Engineer: A tyrosine on one strand of our target, a YcxB family protein from Gammaproteobacteria, lies against the helix of a 94-residue minibinder.

The target sequence is LSVPNENGITIGDKTIEFTEEGIHEVNSLGSCFFKWEAVEAIEENKGDVYIFVDKCAALIIPSDAFDSLSEKEEFNMLIGKYV

The starting binder is RFERLSDDAVRLRLEDAISVRGLIRDVEVVSDNTVRVTLRIGRDGLREIEIRRPKRPGESDEEAERDVRIRIIRALAEGSFTFDGRTYTLADLQ

Computed backbone of the complex, before any changes:
């Protein structure tokens, strides 16, 4: 089930949508979707948010994704409803 | 860039963001003080690294394995991680 032309890390522009159904990421290579039940942990380190999915995946949301602390608090409150 | 789509939905548009999928092929407690990590390096490579990590009192193997996975990913997002005198960056693992 491995992807022969990709390593385990991608760096690049991404659009990630967080909805009641789960987490949907779109990037230059394609898209993927994770149900909220697949999330093992969400942690913050030095302002960045780490979303650990299954045993082998992580989404890293840098602090500069938010223009203000208020936006980050809205994000945290919203995803907190589903974790 | 944060965008609230509704009371129940948010969109983030990220530049140069990092996602990790399948980099850590396996994390296994191999003794009371050692965890073995198998990393996927590039397209075809696997590398095993043994990390000295004493288990905490009452800690399960699963808890120790999860802790190591999180620490590796966090360290890589911060630029590098070092085990056994060797330093790895995201570029080294691409």
């Amino acid at each position: 089930l491995s992807v022969p032309n990709e390593n385990g890390i991608t760096i690049g522009d991404k659009t990630i949508e967080f909805t009641e159904e789960g987490i949907h990421e779109v990037n230059s290579l394609g898209s993927c979707f994770f149900k909220w039940e697949a999330v093992e942990a969400i942690e913050e380190n030095k302002g960045d948010v780490y979303i650990f999915v299954d045993k082998c995946a992580a989404l890293i949301i840098p602090s500069d994704a938010f223009d203000s602390l208020s936006e980050k608090e809205e994000f945290n409150m919203l995803i907190g409803k589903y974790v | 860039r944060f965008e609230r789509l509704s009371d129940d939905a948010v969109r983030l548009r990220l530049e140069d963001a990092i996602s990790v999928r399948g980099l850590i092929r396996d994390v296994e407690v191999v003794s009371d003080n050692t965890v073995r990590v198998t990393l996927r390096i590039g397209r075809d490579g696997l590398r095993e690294i043994e990390i000295r990590r004493p288990k905490r009192p009452g800690e399960s193997d699963e808890e120790a394995e999860r802790d190591v996975r999180i620490r590796i990913i966090r360290a890589l997002a911060e630029g590098s991680f070092t085990f056994d005198g060797r330093t790895y960056t995201l570029a080294d693992l691409q």

How do they meet?

Analyst: That tyrosine is target Y50. Nearby, binder strands pair with the target's backbone, while binder F2 and L12 rest against target F66 and F75. All structures and outcomes here are computed, with nothing measured experimentally.

Engineer: What does V29->A do in the binder's fourth strand?

Analyst: V29 has no lasting contact with the target, and the variant scores level with the start, which remains the current lead. Alanine makes no contact either, probably explaining the indifference.

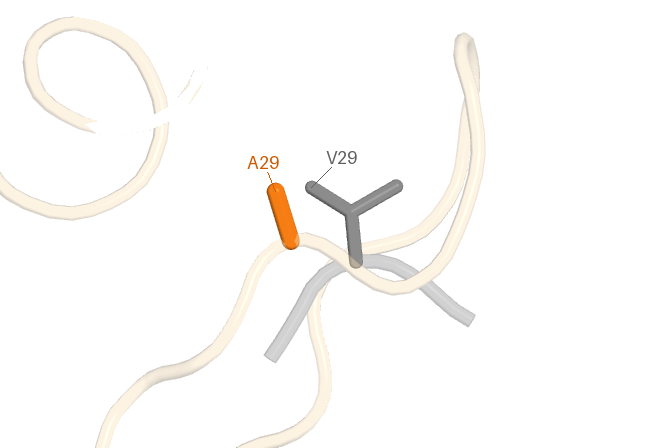
V29->A, with the old side chain gray and the new one orange; target residues, otherwise blue, are too distant to appear. Dashes in these pictures mark polar contacts in a single prediction; the description keeps to bonds found in a majority of the models.

Engineer: And D16->Y + S19->N + V20->M, in the third strand and the loop before it?

Analyst: Their backbones hydrogen-bond to target D13, T10 and A58 respectively. Binder S19 also bonds to target K14 and E25, and V20 touches target I9. The variant comes out far behind in the prediction, with no reliable placement on the target. Strand pairing may be disrupted, but no single substitution can be blamed.

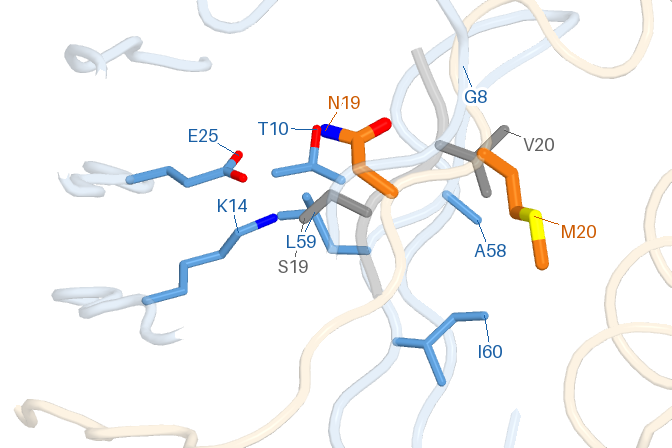
S19->N + V20->M near target T10, K14, E25 and A58.

Engineer: What about R74->I in the helix?

Analyst: R74 lies against target N45 and Y50. The variant scores above the start and becomes the current lead. Isoleucine keeps both contacts, and a compact hydrophobic group plausibly suits this aromatic surface better than a long, charged one.

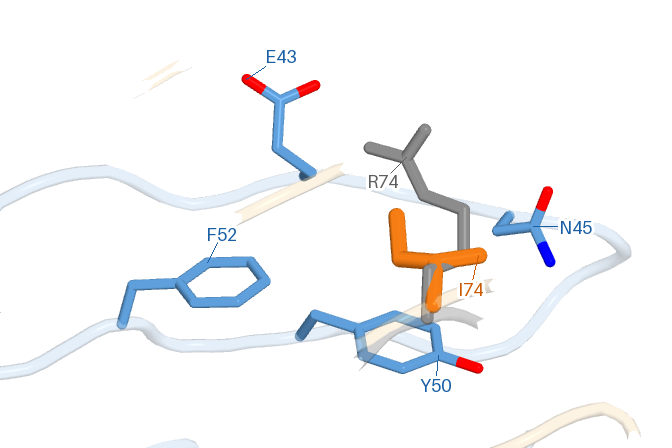
R74->I beside target N45, Y50 and F52.

Engineer: How does R1->Q fare in the first strand?

Analyst: In the current lead, R1 pairs with the backbone of target A65 and forms a salt bridge with target D67. Glutamine comes out ahead in the prediction and is carried forward. The backbone bond stays and the salt bridge goes, so the contacts don't explain the gain.

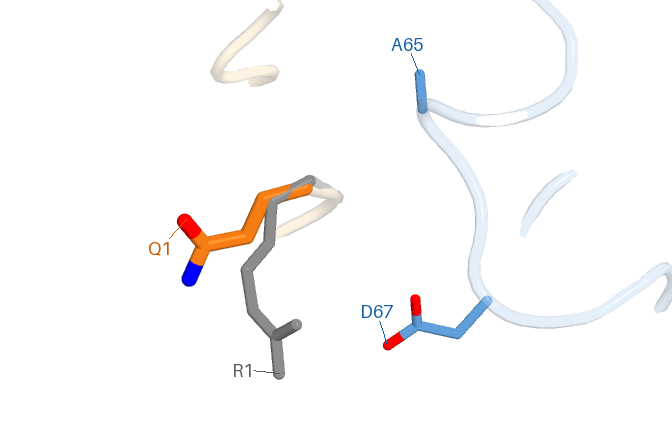
R1->Q with target A65 and D67.

Engineer: What happens with Q1->H + I70->R + F83->T?

Analyst: Q1 has that backbone bond, helix residue I70 touches target E43 and F52, and F83, in the seventh strand, has no stable target contact. This variant scores above the current lead and replaces it. H1 keeps the bond and T83 stays off the interface. R70 still touches target F52 and forms salt bridges with target E40 and E43, while binder R71 also reaches E43. Matching this acidic patch is a likely benefit, though no substitution is isolated.

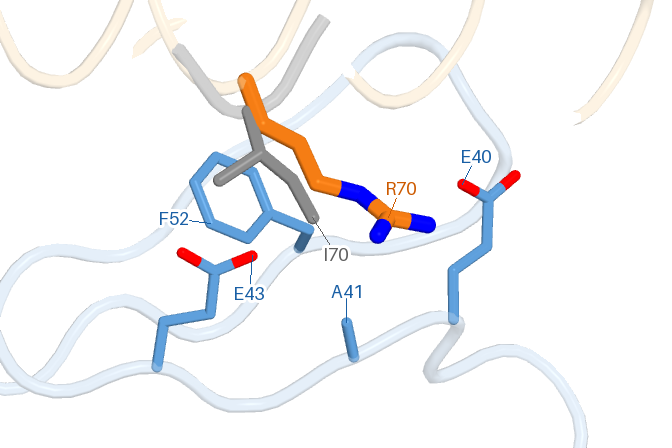
I70->R among target E40, E43 and F52.

Engineer: And A17->W in the third strand?

Analyst: A17 pairs with target G12 and touches target K14. Tryptophan scores below the current lead. It reaches target I60 and P62, but binder R4 and L14 lose some packing, suggesting that its bulk shifts the fit.

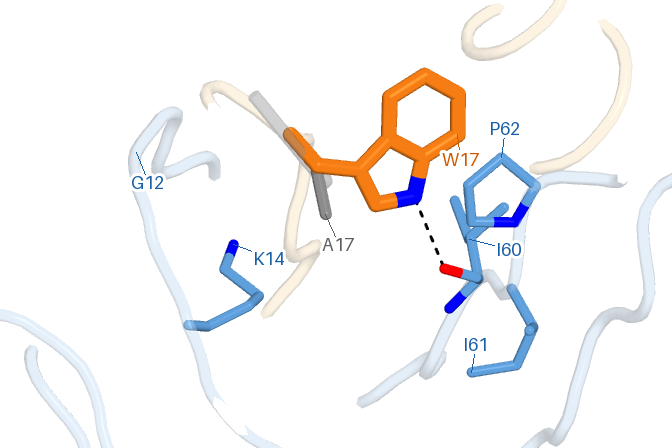
A17->W with target G12, K14, I60 and P62.

Engineer: What about L14->Y in the second strand?

Analyst: L14 pairs with target K14 and nestles among target I16, P62 and A65. The prediction puts this variant far behind. Tyrosine keeps those contacts and adds target I61, but binder F2 and D16 lose backbone bonds to target A65 and D13. The pocket may be too tight for the ring.

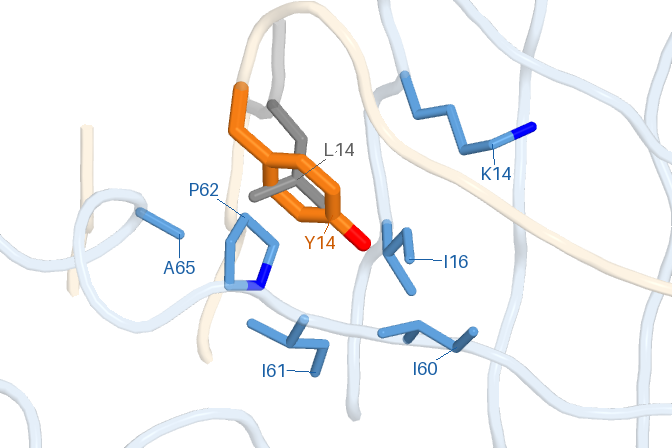
L14->Y among target I16, I61, P62 and A65.

Engineer: How about E15->K + L23->R + I74->L?

Analyst: In the binder's loops, E15 grazes target G12 and D13, and L23 rests on target I9. I74 touches target N45, Y50 and F52. Together the substitutions score far below the current lead. K15 remains peripheral, R23 leaves target I9 for N7 and G8, and L74 loses target F52. Binder S19 also loses its bond to target E25. Reduced hydrophobic packing is a plausible cause, but the effects can't be separated.

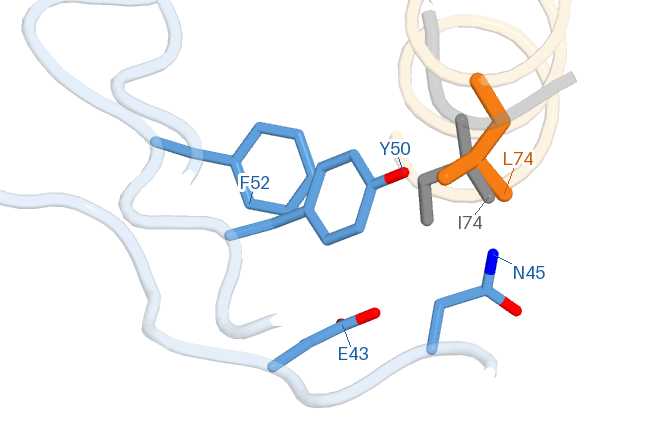
I74->L beside target N45, Y50 and F52.

Engineer: What does L93->N do near the binder's C-terminus?

Analyst: This loop leucine makes no persistent target contact. The variant comes out behind in the prediction. Asparagine makes none either, yet binder L14, I18 and S19 lose contacts with target I16, I60 and E25 respectively. The effect looks indirect, perhaps acting through the binder's own fold.

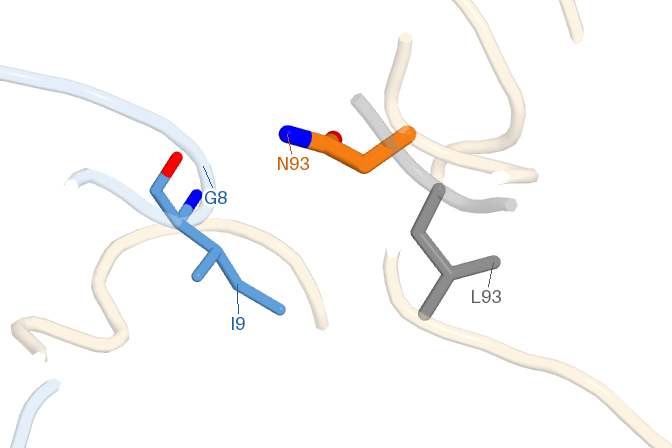
L93->N with target G8 and I9.

Engineer: And D8->E, in the loop between the first two strands?

Analyst: D8 has a salt bridge to target K81 and a backbone bond to target Y82, and sits near the similarly charged target E20. Glutamate scores about even and isn't adopted. Only the Y82 bond remains, so losing an attraction and a repulsion may cancel out.

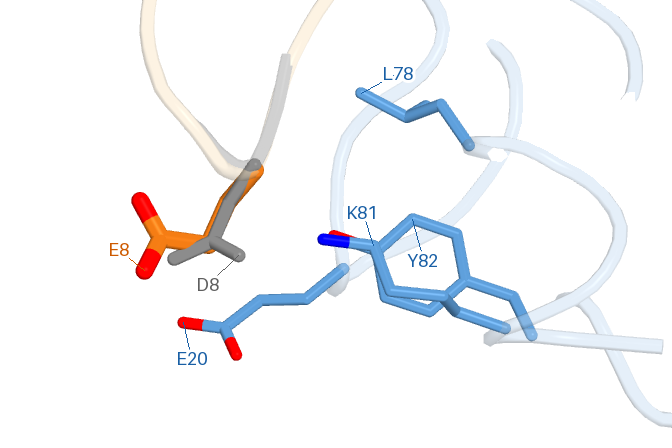
D8->E near target E20, K81 and Y82.

Engineer: What about V20->L in the third strand?

Analyst: V20 pairs with the backbone of target A58. The prediction is essentially unchanged, and valine stays. Leucine keeps the pairing and touches target I9 and I60, but binder I18 loses its bond to I60 and binder I73 leaves A58, possibly offsetting the added packing.

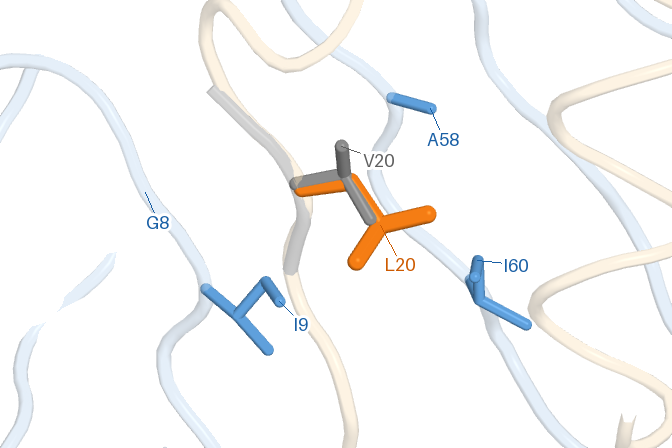
V20->L among target I9, A58 and I60.

Engineer: How does L23->F fare?

Analyst: This loop leucine leans on target I9. Phenylalanine scores below the current lead. It keeps I9 and adds target N7 and G8, but binder L14, I18 and S19 lose the same contacts as with L93->N. Like arginine, it may be too large to sit here without disturbing the neighboring strand.

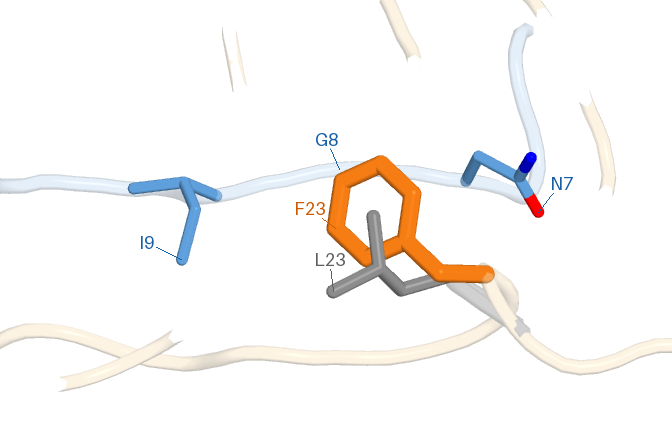
L23->F beside target N7, G8 and I9.

Engineer: And V10->A in the second strand?

Analyst: V10 pairs with target F18 and touches target F75 and L78. The variant comes out roughly level, leaving the current lead in place. Alanine gives up the packing but keeps the backbone bond, which may matter more here.

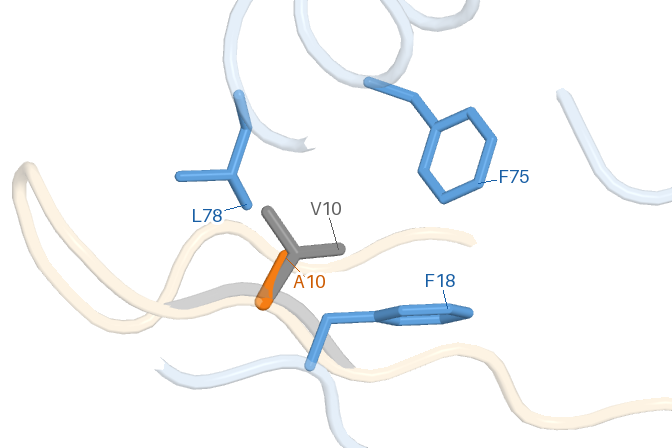
V10->A facing target F18, F75 and L78.

Engineer: What does D7->S do?

Analyst: D7, in a loop, bonds through its backbone to target K81. Serine scores on a par with the current lead and isn't kept. The bond persists, presumably because it needs no particular side chain.

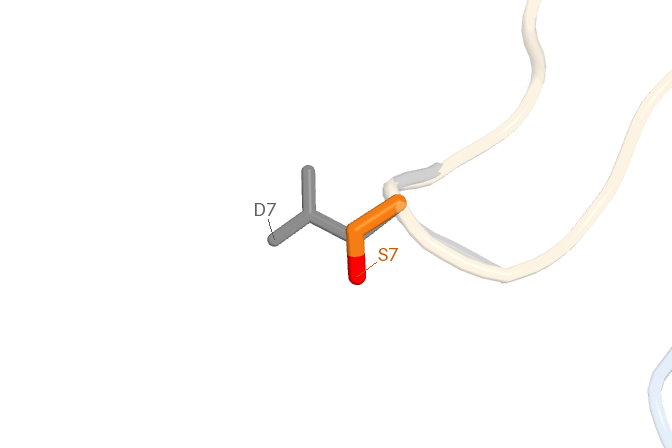
D7->S, with no target residue near enough to draw.

Engineer: What about V10->L?

Analyst: Again, valine pairs with target F18 and touches target F75 and L78. The prediction is about even, so valine remains. Leucine keeps those contacts and adds packing against F18. With alanine also level, this position appears tolerant of size.

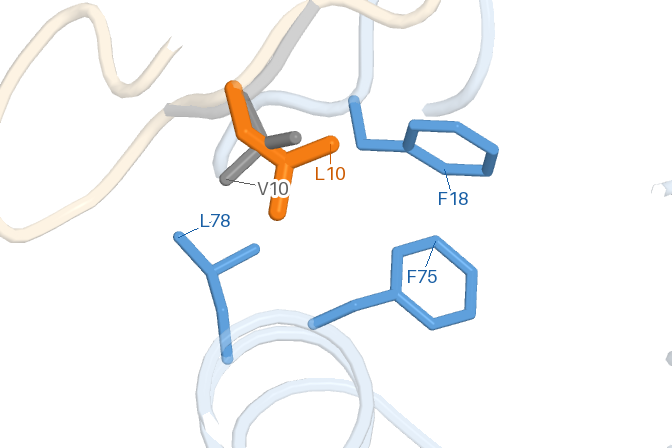
V10->L facing target F18, F75 and L78.

Engineer: And E15->D?

Analyst: E15 only brushes target G12 and D13 from its loop. The variant roughly ties with the current lead, which stands. Aspartate puts its negative charge near target D13, apparently at little cost.

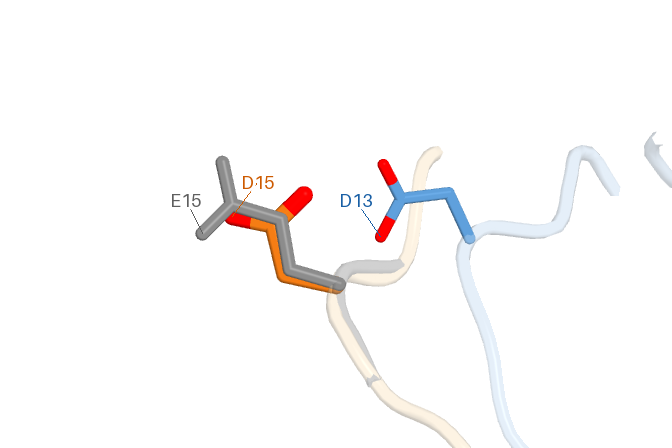
E15->D near target D13.

Engineer: How does A77->W fare in the helix?

Analyst: A77 sits against target Y50. Tryptophan comes out far behind in the prediction. It hydrogen-bonds to target D48 and Y50 and presses against target Y50 and I60, while binder I18 and I73 lose their packing with target I60 and A58. The large ring probably displaces neighbors that already fit.

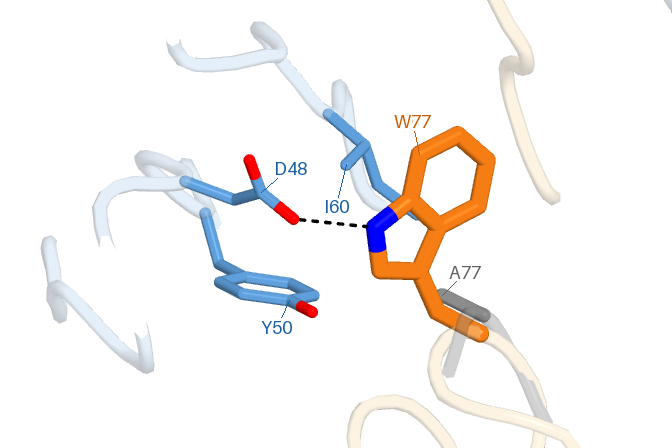
A77->W with target D48, Y50 and I60.

Engineer: Which design is best overall?

Analyst: The one carrying R1->H + I70->R + R74->I + F83->T, which scores far above the start and has a confidently predicted interface.

Its sequence is HFERLSDDAVRLRLEDAISVRGLIRDVEVVSDNTVRVTLRIGRDGLREIEIRRPKRPGESDEEAERDVRRRIIIALAEGSFTTDGRTYTLADLQ

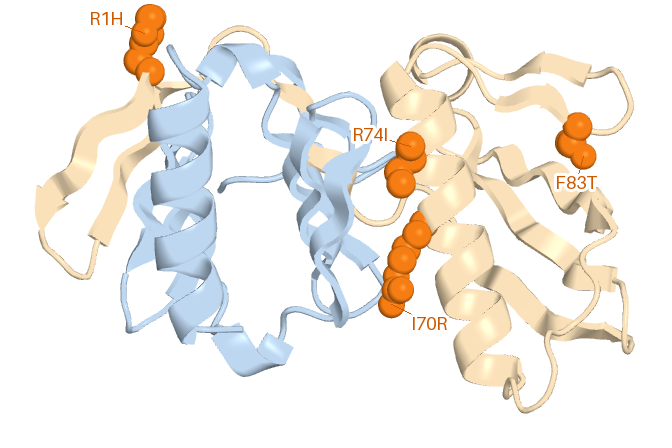
The final complex, target pale blue and binder pale orange, with side chains that differ from the start as orange spheres.

Engineer: So what does this target want from a binder?

Analyst: The predictions favor extensive backbone pairing, from binder V10, L12 and L14 through A17 to G22, with hydrophobic F2 and L12 against target F66 and F75. They favor leucine at binder 14 and 23 and a small residue at 17. Serine 19 looks worth preserving, since several variants that fall behind lose its bond to target E25.

On the helix, they favor isoleucine at 74 against target Y50 and F52, with alanine at 77. Arginine at 70 complements target E40 and E43, although its benefit is seen only in combination. Binder positions 7, 8, 10, 15, 20 and 29 tolerate the modest single substitutions tried. The main thing to avoid is a bulky aromatic at binder 14, 17, 23 or 77: each adds local contacts, loses others elsewhere, and comes out behind in the prediction.